# Substitutions in a minibinder against an Acinetobacter DnaJ domain-containing protein

The target is a DnaJ domain-containing protein from Acinetobacter, possibly represented here by a single domain. Its binding site spans a loop and an adjoining helical surface, with nonpolar side chains lying beside lysines. All structures and binding effects described here are computed rather than measured.

Target sequence: MNFYEILHIAENAPDEIIKLAYKGLAQKYHPDRYKGTDANQKMVQIREAYEILSNPIKRTEYDNYLCTRQISQNPYPIRILLS

Starting binder, 94 residues: MKKRSRRARELGEKIIELIEEMDNDDLEIAIAVLLNAIDDEEDPEEIFTLFYLYLQSIKEAHKKKGGGKKKSNKKVKRKLIKAIKNLMEEIMKQ

In silico complex, binder last:
């Protein structure tokens, strides 16, 4: 599950949308409101996703990782893109 | 000369269309997003712009996942749509 899926947004989402999604999810899964046993895990996932996606340099590196990972599931196109 | 009222009306209508297609999980998050946007911004037009962009992002994400049919709470949808219409009226009064 990638960071965009964790934040429930598209991979082309603008920075301001990444911030809004993070704030909304953090409020939804805050331990005061969300009583699931996985509250800490969800907050960690949301924070990790935001830490990477809110930084332009880290986001670019993550997007490249995603591109490579998606290509690796079908190896025939990967040699063209990585070359 | 300002054309913000026409843009806000168009955005509000598109927002309502997007809400009608959403499932319960997306609606819950969208409500939280809207409330946070209202807390962060005093300009209703800016709130609309940000919320519209957010809803578009959800719709785009669902297309890539090959979204499934899910049931949604019509009562929650109606309340959210009413809130959007109230914001549209607020912008038009400016």
């Amino acid at each position: 599950m990638n960071f965009y899926e964790i934040l429930h947004i598209a991979e082309n989402a603008p920075d301001e949308i990444i911030k809004l999604a993070y704030k909304g999810l953090a409020q939804k899964y805050h331990p005061d409101r969300y009583k699931g046993t996985d509250a800490n895990q969800k907050m960690v996932q949301i924070r990790e996703a935001y830490e990477i996606l809110s930084n332009p340099i880290k986001r670019t590196e993550y997007d490249n990782y995603l591109c490579t990972r998606q290509i690796s599931q079908n190896p025939y196109p990967i040699r063209i893109l990585l070359s | 000369m300002k054309k913000r009222s026409r843009r806000a009306r168009e955005l509000g209508e598109k927002i309502i269309e997007l809400i009608e297609e959403m499932d319960n999980d997306d609606l819950e998050i969208a409500i939280a997003v809207l409330l946070n946007a209202i807390d962060d911004e005093e300009d209703p037009e800016e709130i609309f712009t940000l919320f519209y962009l957010y809803l578009q992002s959800i719709k785009e994400a669902h297309k890539k996942k090959g979204g499934g049919k899910k049931k949604s709470n019509k009562k929650v949808k109606r309340k959210l749509i009413k809130a959007i219409k109230n914001l549209m009226e607020e912008i038009m009064k400016q």

Initially, binder helix 2 meets target His8 and the stretch from Leu20 to Lys28, while helix 3 covers target Ile9, Ala10, Ile17, Leu20 and Ala21. Each design makes one substitution in the template, meaning the best binder so far, and is compared with it.

## Asparagine in place of Ala61

With asparagine in place of Ala61, predicted binding is essentially unaffected. The alanine, in helix 3, rests against target Ile9. Asparagine instead lies against target His8 and hydrogen-bonds to the Ile9 backbone, apparently an even trade of nonpolar for polar contact. The template stays as it is.

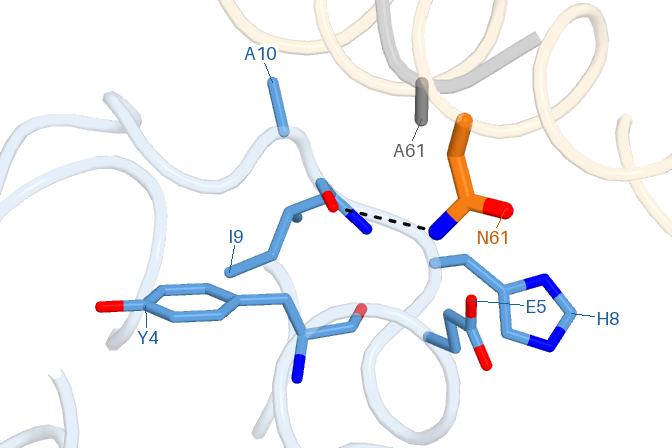
Asparagine (orange) in place of binder Ala61 (gray), with target Tyr4, Glu5, His8, Ile9 and Ala10 in blue. In every panel, a dashed line is a polar contact in that particular model; the text counts only contacts that most of the models share.

## Arginine in place of Lys65

The variant with arginine in place of Lys65 has an estimated affinity close to the template's. This helix 3 lysine has no stable partner, whereas arginine reaches target Glu5, and binder Asp25 gains a salt bridge to target Lys28. Such peripheral contacts may add little because water competes for charged groups. Lysine is retained.

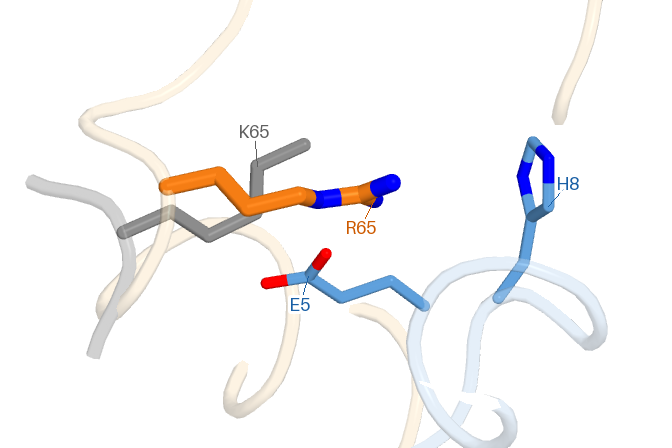
Arginine in place of binder Lys65, with target Glu5 and His8.

## Leucine in place of Ile29

Consider leucine in place of Ile29: computed affinity is neither appreciably raised nor lowered. From helix 2, isoleucine contacts target His8 and Leu25. Leucine keeps both and adds Gly24, but the two equally sized hydrophobic side chains seem to serve about equally well. The template is unchanged.

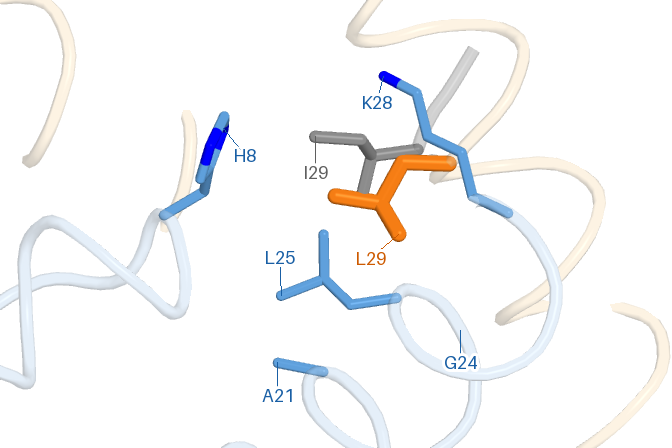
Leucine in place of binder Ile29, with target His8, Ala21, Gly24, Leu25 and Lys28.

## Glutamate in place of Lys64

Glutamate in place of Lys64 gives a binder predicted to be on par with the template. The helix 3 lysine only grazes target Glu11, and glutamate makes no lasting contact. Tolerance of a charge reversal suggests that the original pairing contributes little. The substitution is not kept.

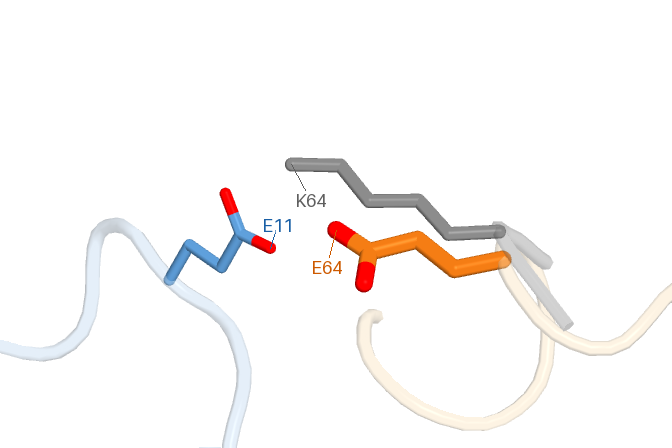
Glutamate in place of binder Lys64, with target Glu11.

## Glutamine in place of Glu60

Assessed with glutamine in place of Glu60, the modelled binder performs like the template. The helix 3 glutamate brushes target Ala10 and Asn12. Neutral glutamine settles against Ala10, while binder Tyr54 loses contact with target Ile9. These shifts may be minor or may cancel, and glutamate stays.

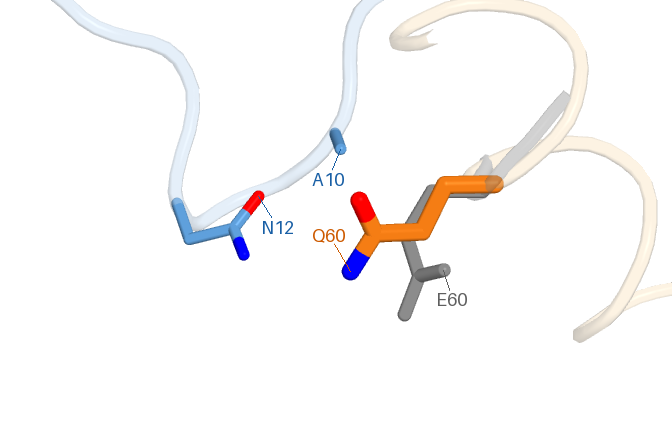
Glutamine in place of binder Glu60, with target Ala10 and Asn12.

## Proline in place of Ala61

Introducing proline in place of Ala61 roughly preserves predicted affinity. Position 61 and binder Tyr54 both lose contact with target Ile9, and binder Ser57 loses a hydrogen bond to the backbone of target Ala10. Proline also tends to disrupt helices, so neither chemistry nor contacts explain the tolerance. Alanine remains.

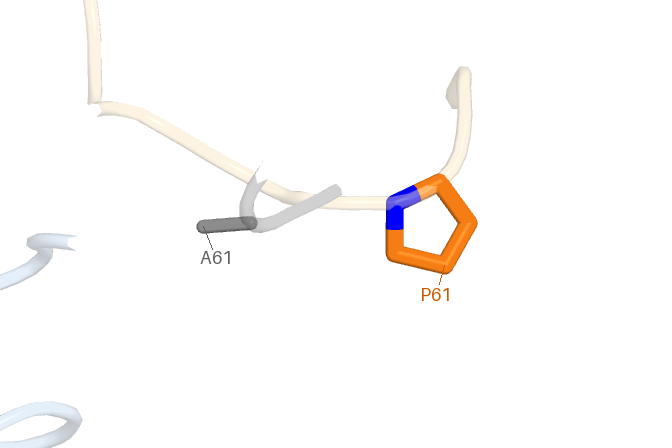
Proline in place of binder Ala61, with the old binder overlaid on the new pose and no target residue near enough to draw.

## Glutamate in place of Asn36

With glutamate in place of Asn36, predicted binding is better. The helix 2 asparagine lies against target Lys23 and hydrogen-bonds to Gln27; glutamate packs against both. Binder Ala37 gains contact with target Leu20, although binder Tyr54 leaves target Ile9 and binder Ser57 loses its backbone-to-backbone bond with target Ala10.

A longer, negatively charged side chain plausibly suits the surroundings of positively charged Lys23, though no salt bridge from Glu36 appears. This design becomes the template.

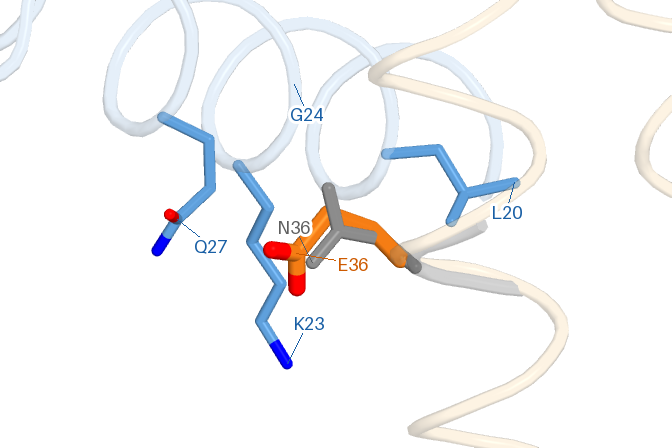
Glutamate in place of binder Asn36, with target Leu20, Lys23, Gly24 and Gln27.

## Leucine in place of Ile29, alongside Glu36

On this template, the affinity with leucine in place of Ile29 is estimated to be about the same. Isoleucine now touches target His8, Leu25 and Lys28, and leucine keeps the first two. As before, the exact branching seems unimportant. Isoleucine is retained.

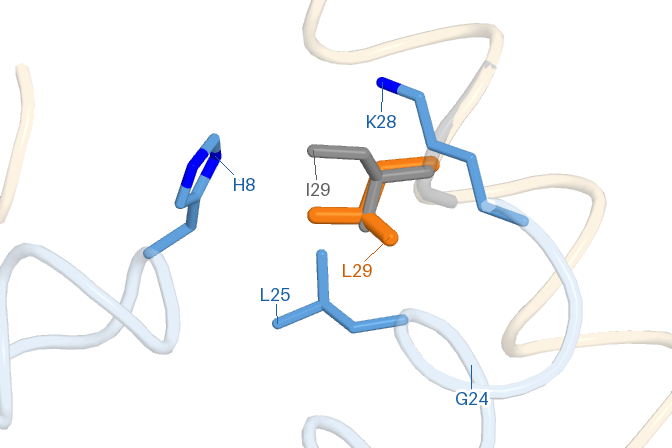
Leucine in place of binder Ile29, with target His8, Gly24, Leu25 and Lys28.

## Glutamate in place of Asp26

Consider glutamate in place of Asp26: expected affinity stays level with the template's. The aspartate, in a binder loop, makes only glancing contact with target His8. Glutamate preserves the charge but finds no steady partner, so little seems to be gained or lost. Aspartate stays.

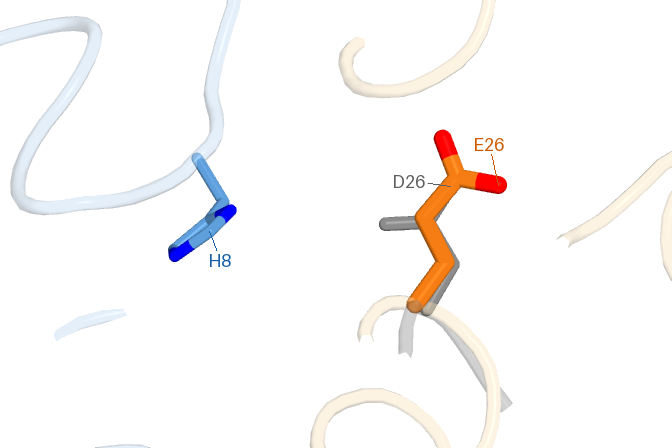
Glutamate in place of binder Asp26, with target His8.

## Aspartate in place of Glu36

Aspartate in place of Glu36 yields a binder predicted to be looser than the template. Glutamate rests against target Lys23 and Gln27, but the aspartate variant cannot be placed reliably on the target, so its contacts are unknown. Both aspartate and the original asparagine are shorter than glutamate, which suggests that reach matters and that charge alone is insufficient. Glu36 is kept.

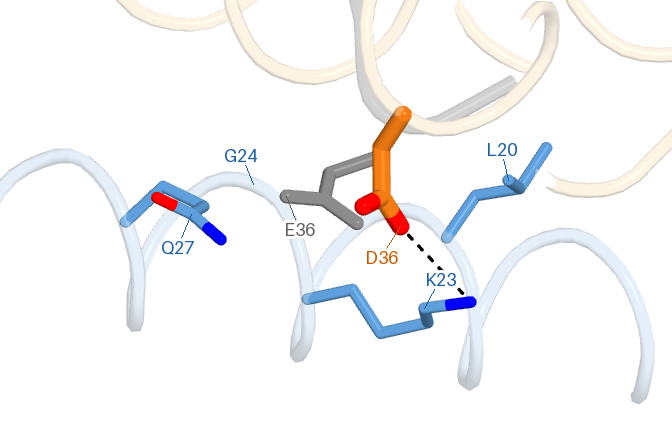
Aspartate in place of binder Glu36, with target Leu20, Lys23, Gly24 and Gln27.

## Isoleucine in place of Leu53

Evaluated with isoleucine in place of Leu53, the binder is predicted to perform much like the template. Leucine, in helix 3, makes a hydrophobic contact with target Ile17. Isoleucine maintains it and also reaches Pro14, with no evident benefit, perhaps because either isomer covers Ile17 adequately. Leucine remains.

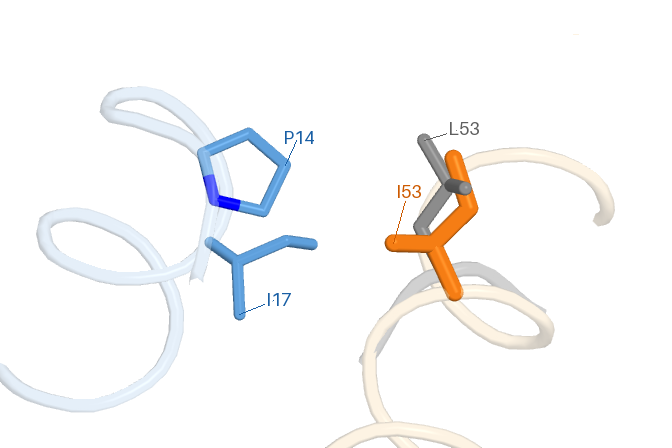
Isoleucine in place of binder Leu53, with target Pro14 and Ile17.

## Methionine in place of Ile58

Introducing methionine in place of Ile58 raises computed affinity. Both side chains, on helix 3, merely skim target His8, so direct contact does not explain the gain. Binder Tyr54, one turn away, does regain its contact with target Ile9. Removing the β-branched isoleucine may let this part of the helix seat better. Met58 is carried forward in the new template.

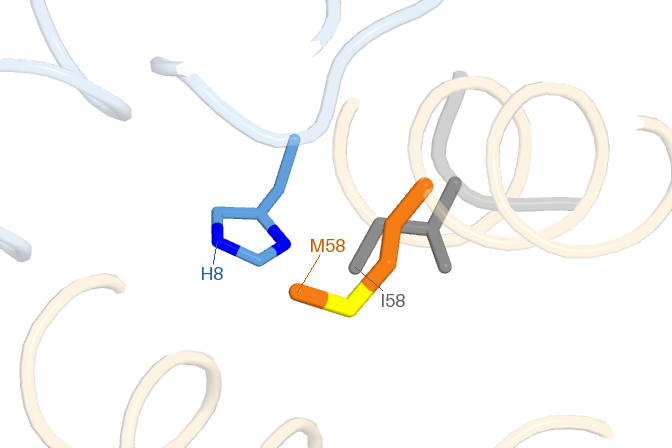
Methionine in place of binder Ile58, with target His8.

## Valine in place of Tyr54

With valine in place of Tyr54, predicted binding is far worse. Tyrosine extends from helix 3 across target Ile9, Ile17 and Ala21, linking the loop and helical parts of the site. Valine keeps Ile17 and picks up Leu20, but loses Ile9 and Ala21.

The small side chain probably cannot fill the nonpolar space occupied by the ring, and a contact gained between binder Glu36 and target Gln27 does not compensate. The template keeps tyrosine.

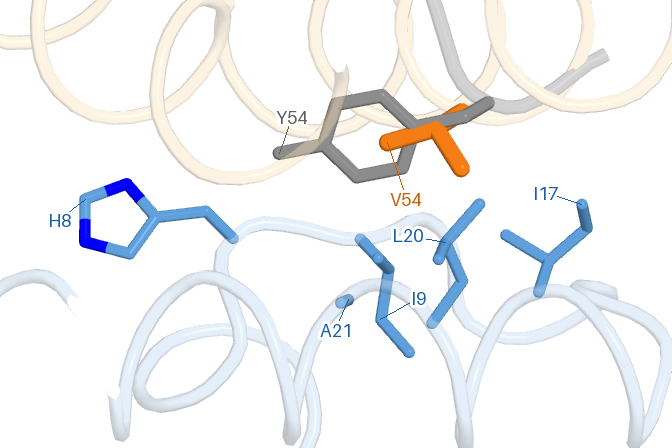
Valine in place of binder Tyr54, with target His8, Ile9, Ile17, Leu20 and Ala21.

## Tryptophan in place of Ser57

The variant with tryptophan in place of Ser57 has an estimated affinity far below the template's. In the current template, this helix 3 serine hydrogen-bonds to the backbone of target Ala10 through both its own backbone and its side chain. Tryptophan retains only the backbone bond, while pressing against target Ala10, Asn12, Ala13, Pro14 and Ile17.

Broader contact thus need not mean a better fit. The likely costs are the lost hydroxyl bond and crowding of the target loop by the bulky indole. Serine is retained.

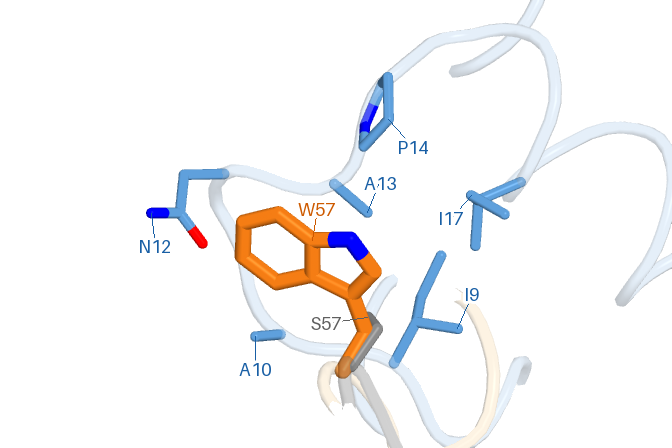
Tryptophan in place of binder Ser57, with target Ile9, Ala10, Asn12, Ala13, Pro14 and Ile17.

## Alanine in place of Met58

Consider alanine in place of Met58: modelled affinity shows no clear rise or fall. Alanine, like methionine, has only marginal contact with target His8. This suggests that the earlier gain owes more to removing isoleucine than to methionine's length, since both replacements lack β-branching and favor helices. Methionine stays in the template.

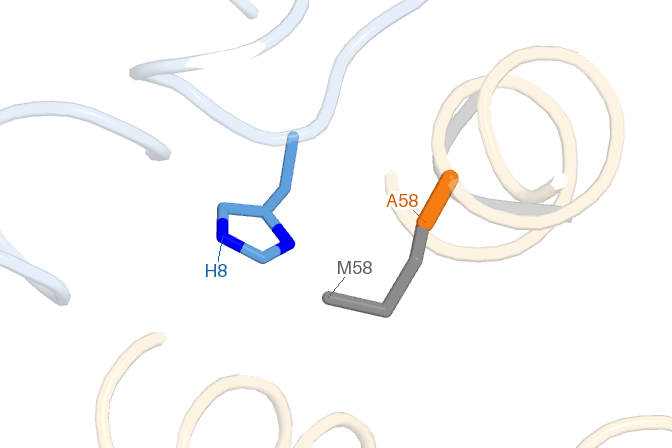
Alanine in place of binder Met58, with target His8.

## Aspartate in place of Glu28

Aspartate in place of Glu28 produces a binder predicted to be tighter than the template. Either acid forms a salt bridge from helix 2 to target Lys28. The difference appears nearby, where binder Asp26 now lies against target His8 and hydrogen-bonds to it. Making the bridge with a shorter side chain may draw the binder loop toward the target. The substitution is kept.

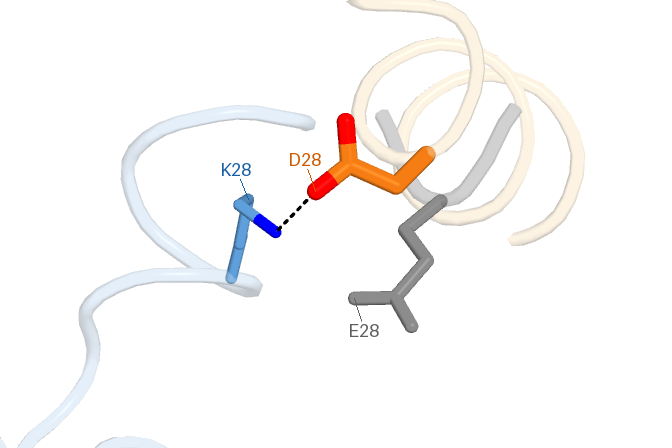
Aspartate in place of binder Glu28, with target Lys28.

## The resulting binder

The best design combines aspartate in place of Glu28, glutamate in place of Asn36 and methionine in place of Ile58. It is predicted to bind far better than the starting binder, and its interface is modelled with confidence.

Final sequence: MKKRSRRARELGEKIIELIEEMDNDDLDIAIAVLLEAIDDEEDPEEIFTLFYLYLQSMKEAHKKKGGGKKKSNKKVKRKLIKAIKNLMEEIMKQ

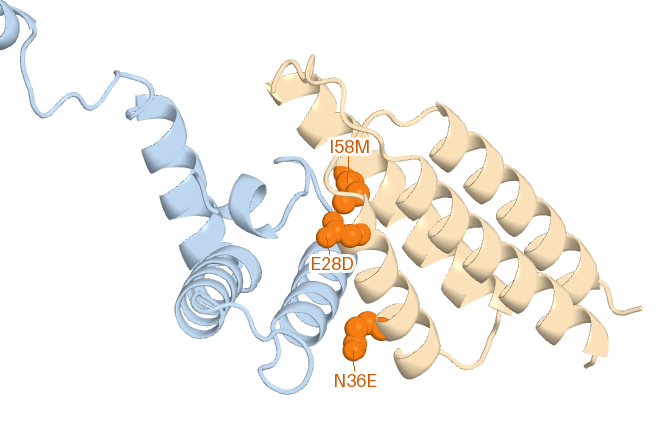
The whole final complex, with the target in pale blue, the binder in pale orange and side chains that differ from the start as orange spheres.

## What the predictions favor against this target

On binder helix 3, the predictions favor a large aromatic side chain at position 54, spanning target Ile9, Ile17 and Ala21, and a small hydrogen-bonding one at 57, facing the backbone of target Ala10. Each preference rests on a single replacement. Position 58 does well with methionine or alanine, and position 53 accepts leucine or isoleucine against target Ile17.

On helix 2, they favor acids of suitable length near the target's lysines: aspartate at 28 for Lys28, and glutamate at 36 for Lys23 and neighboring Gln27. Between them, isoleucine or leucine at 29 covers target His8 and Leu25. The final interface also has binder Asp26 bonded to target His8, Asp40 paired with target Lys23, Ala32 against target Gly24, and Val33 and Ala37 against target Leu20, although the importance of these contacts is not separately tested.

The predictions argue against shrinking binder position 54 to valine, enlarging 57 to tryptophan or shortening 36 to aspartate, and they disfavor isoleucine at 58. The substitutions tried at binder positions 60, 61, 64 and 65 make little difference to computed affinity, even when they add contacts.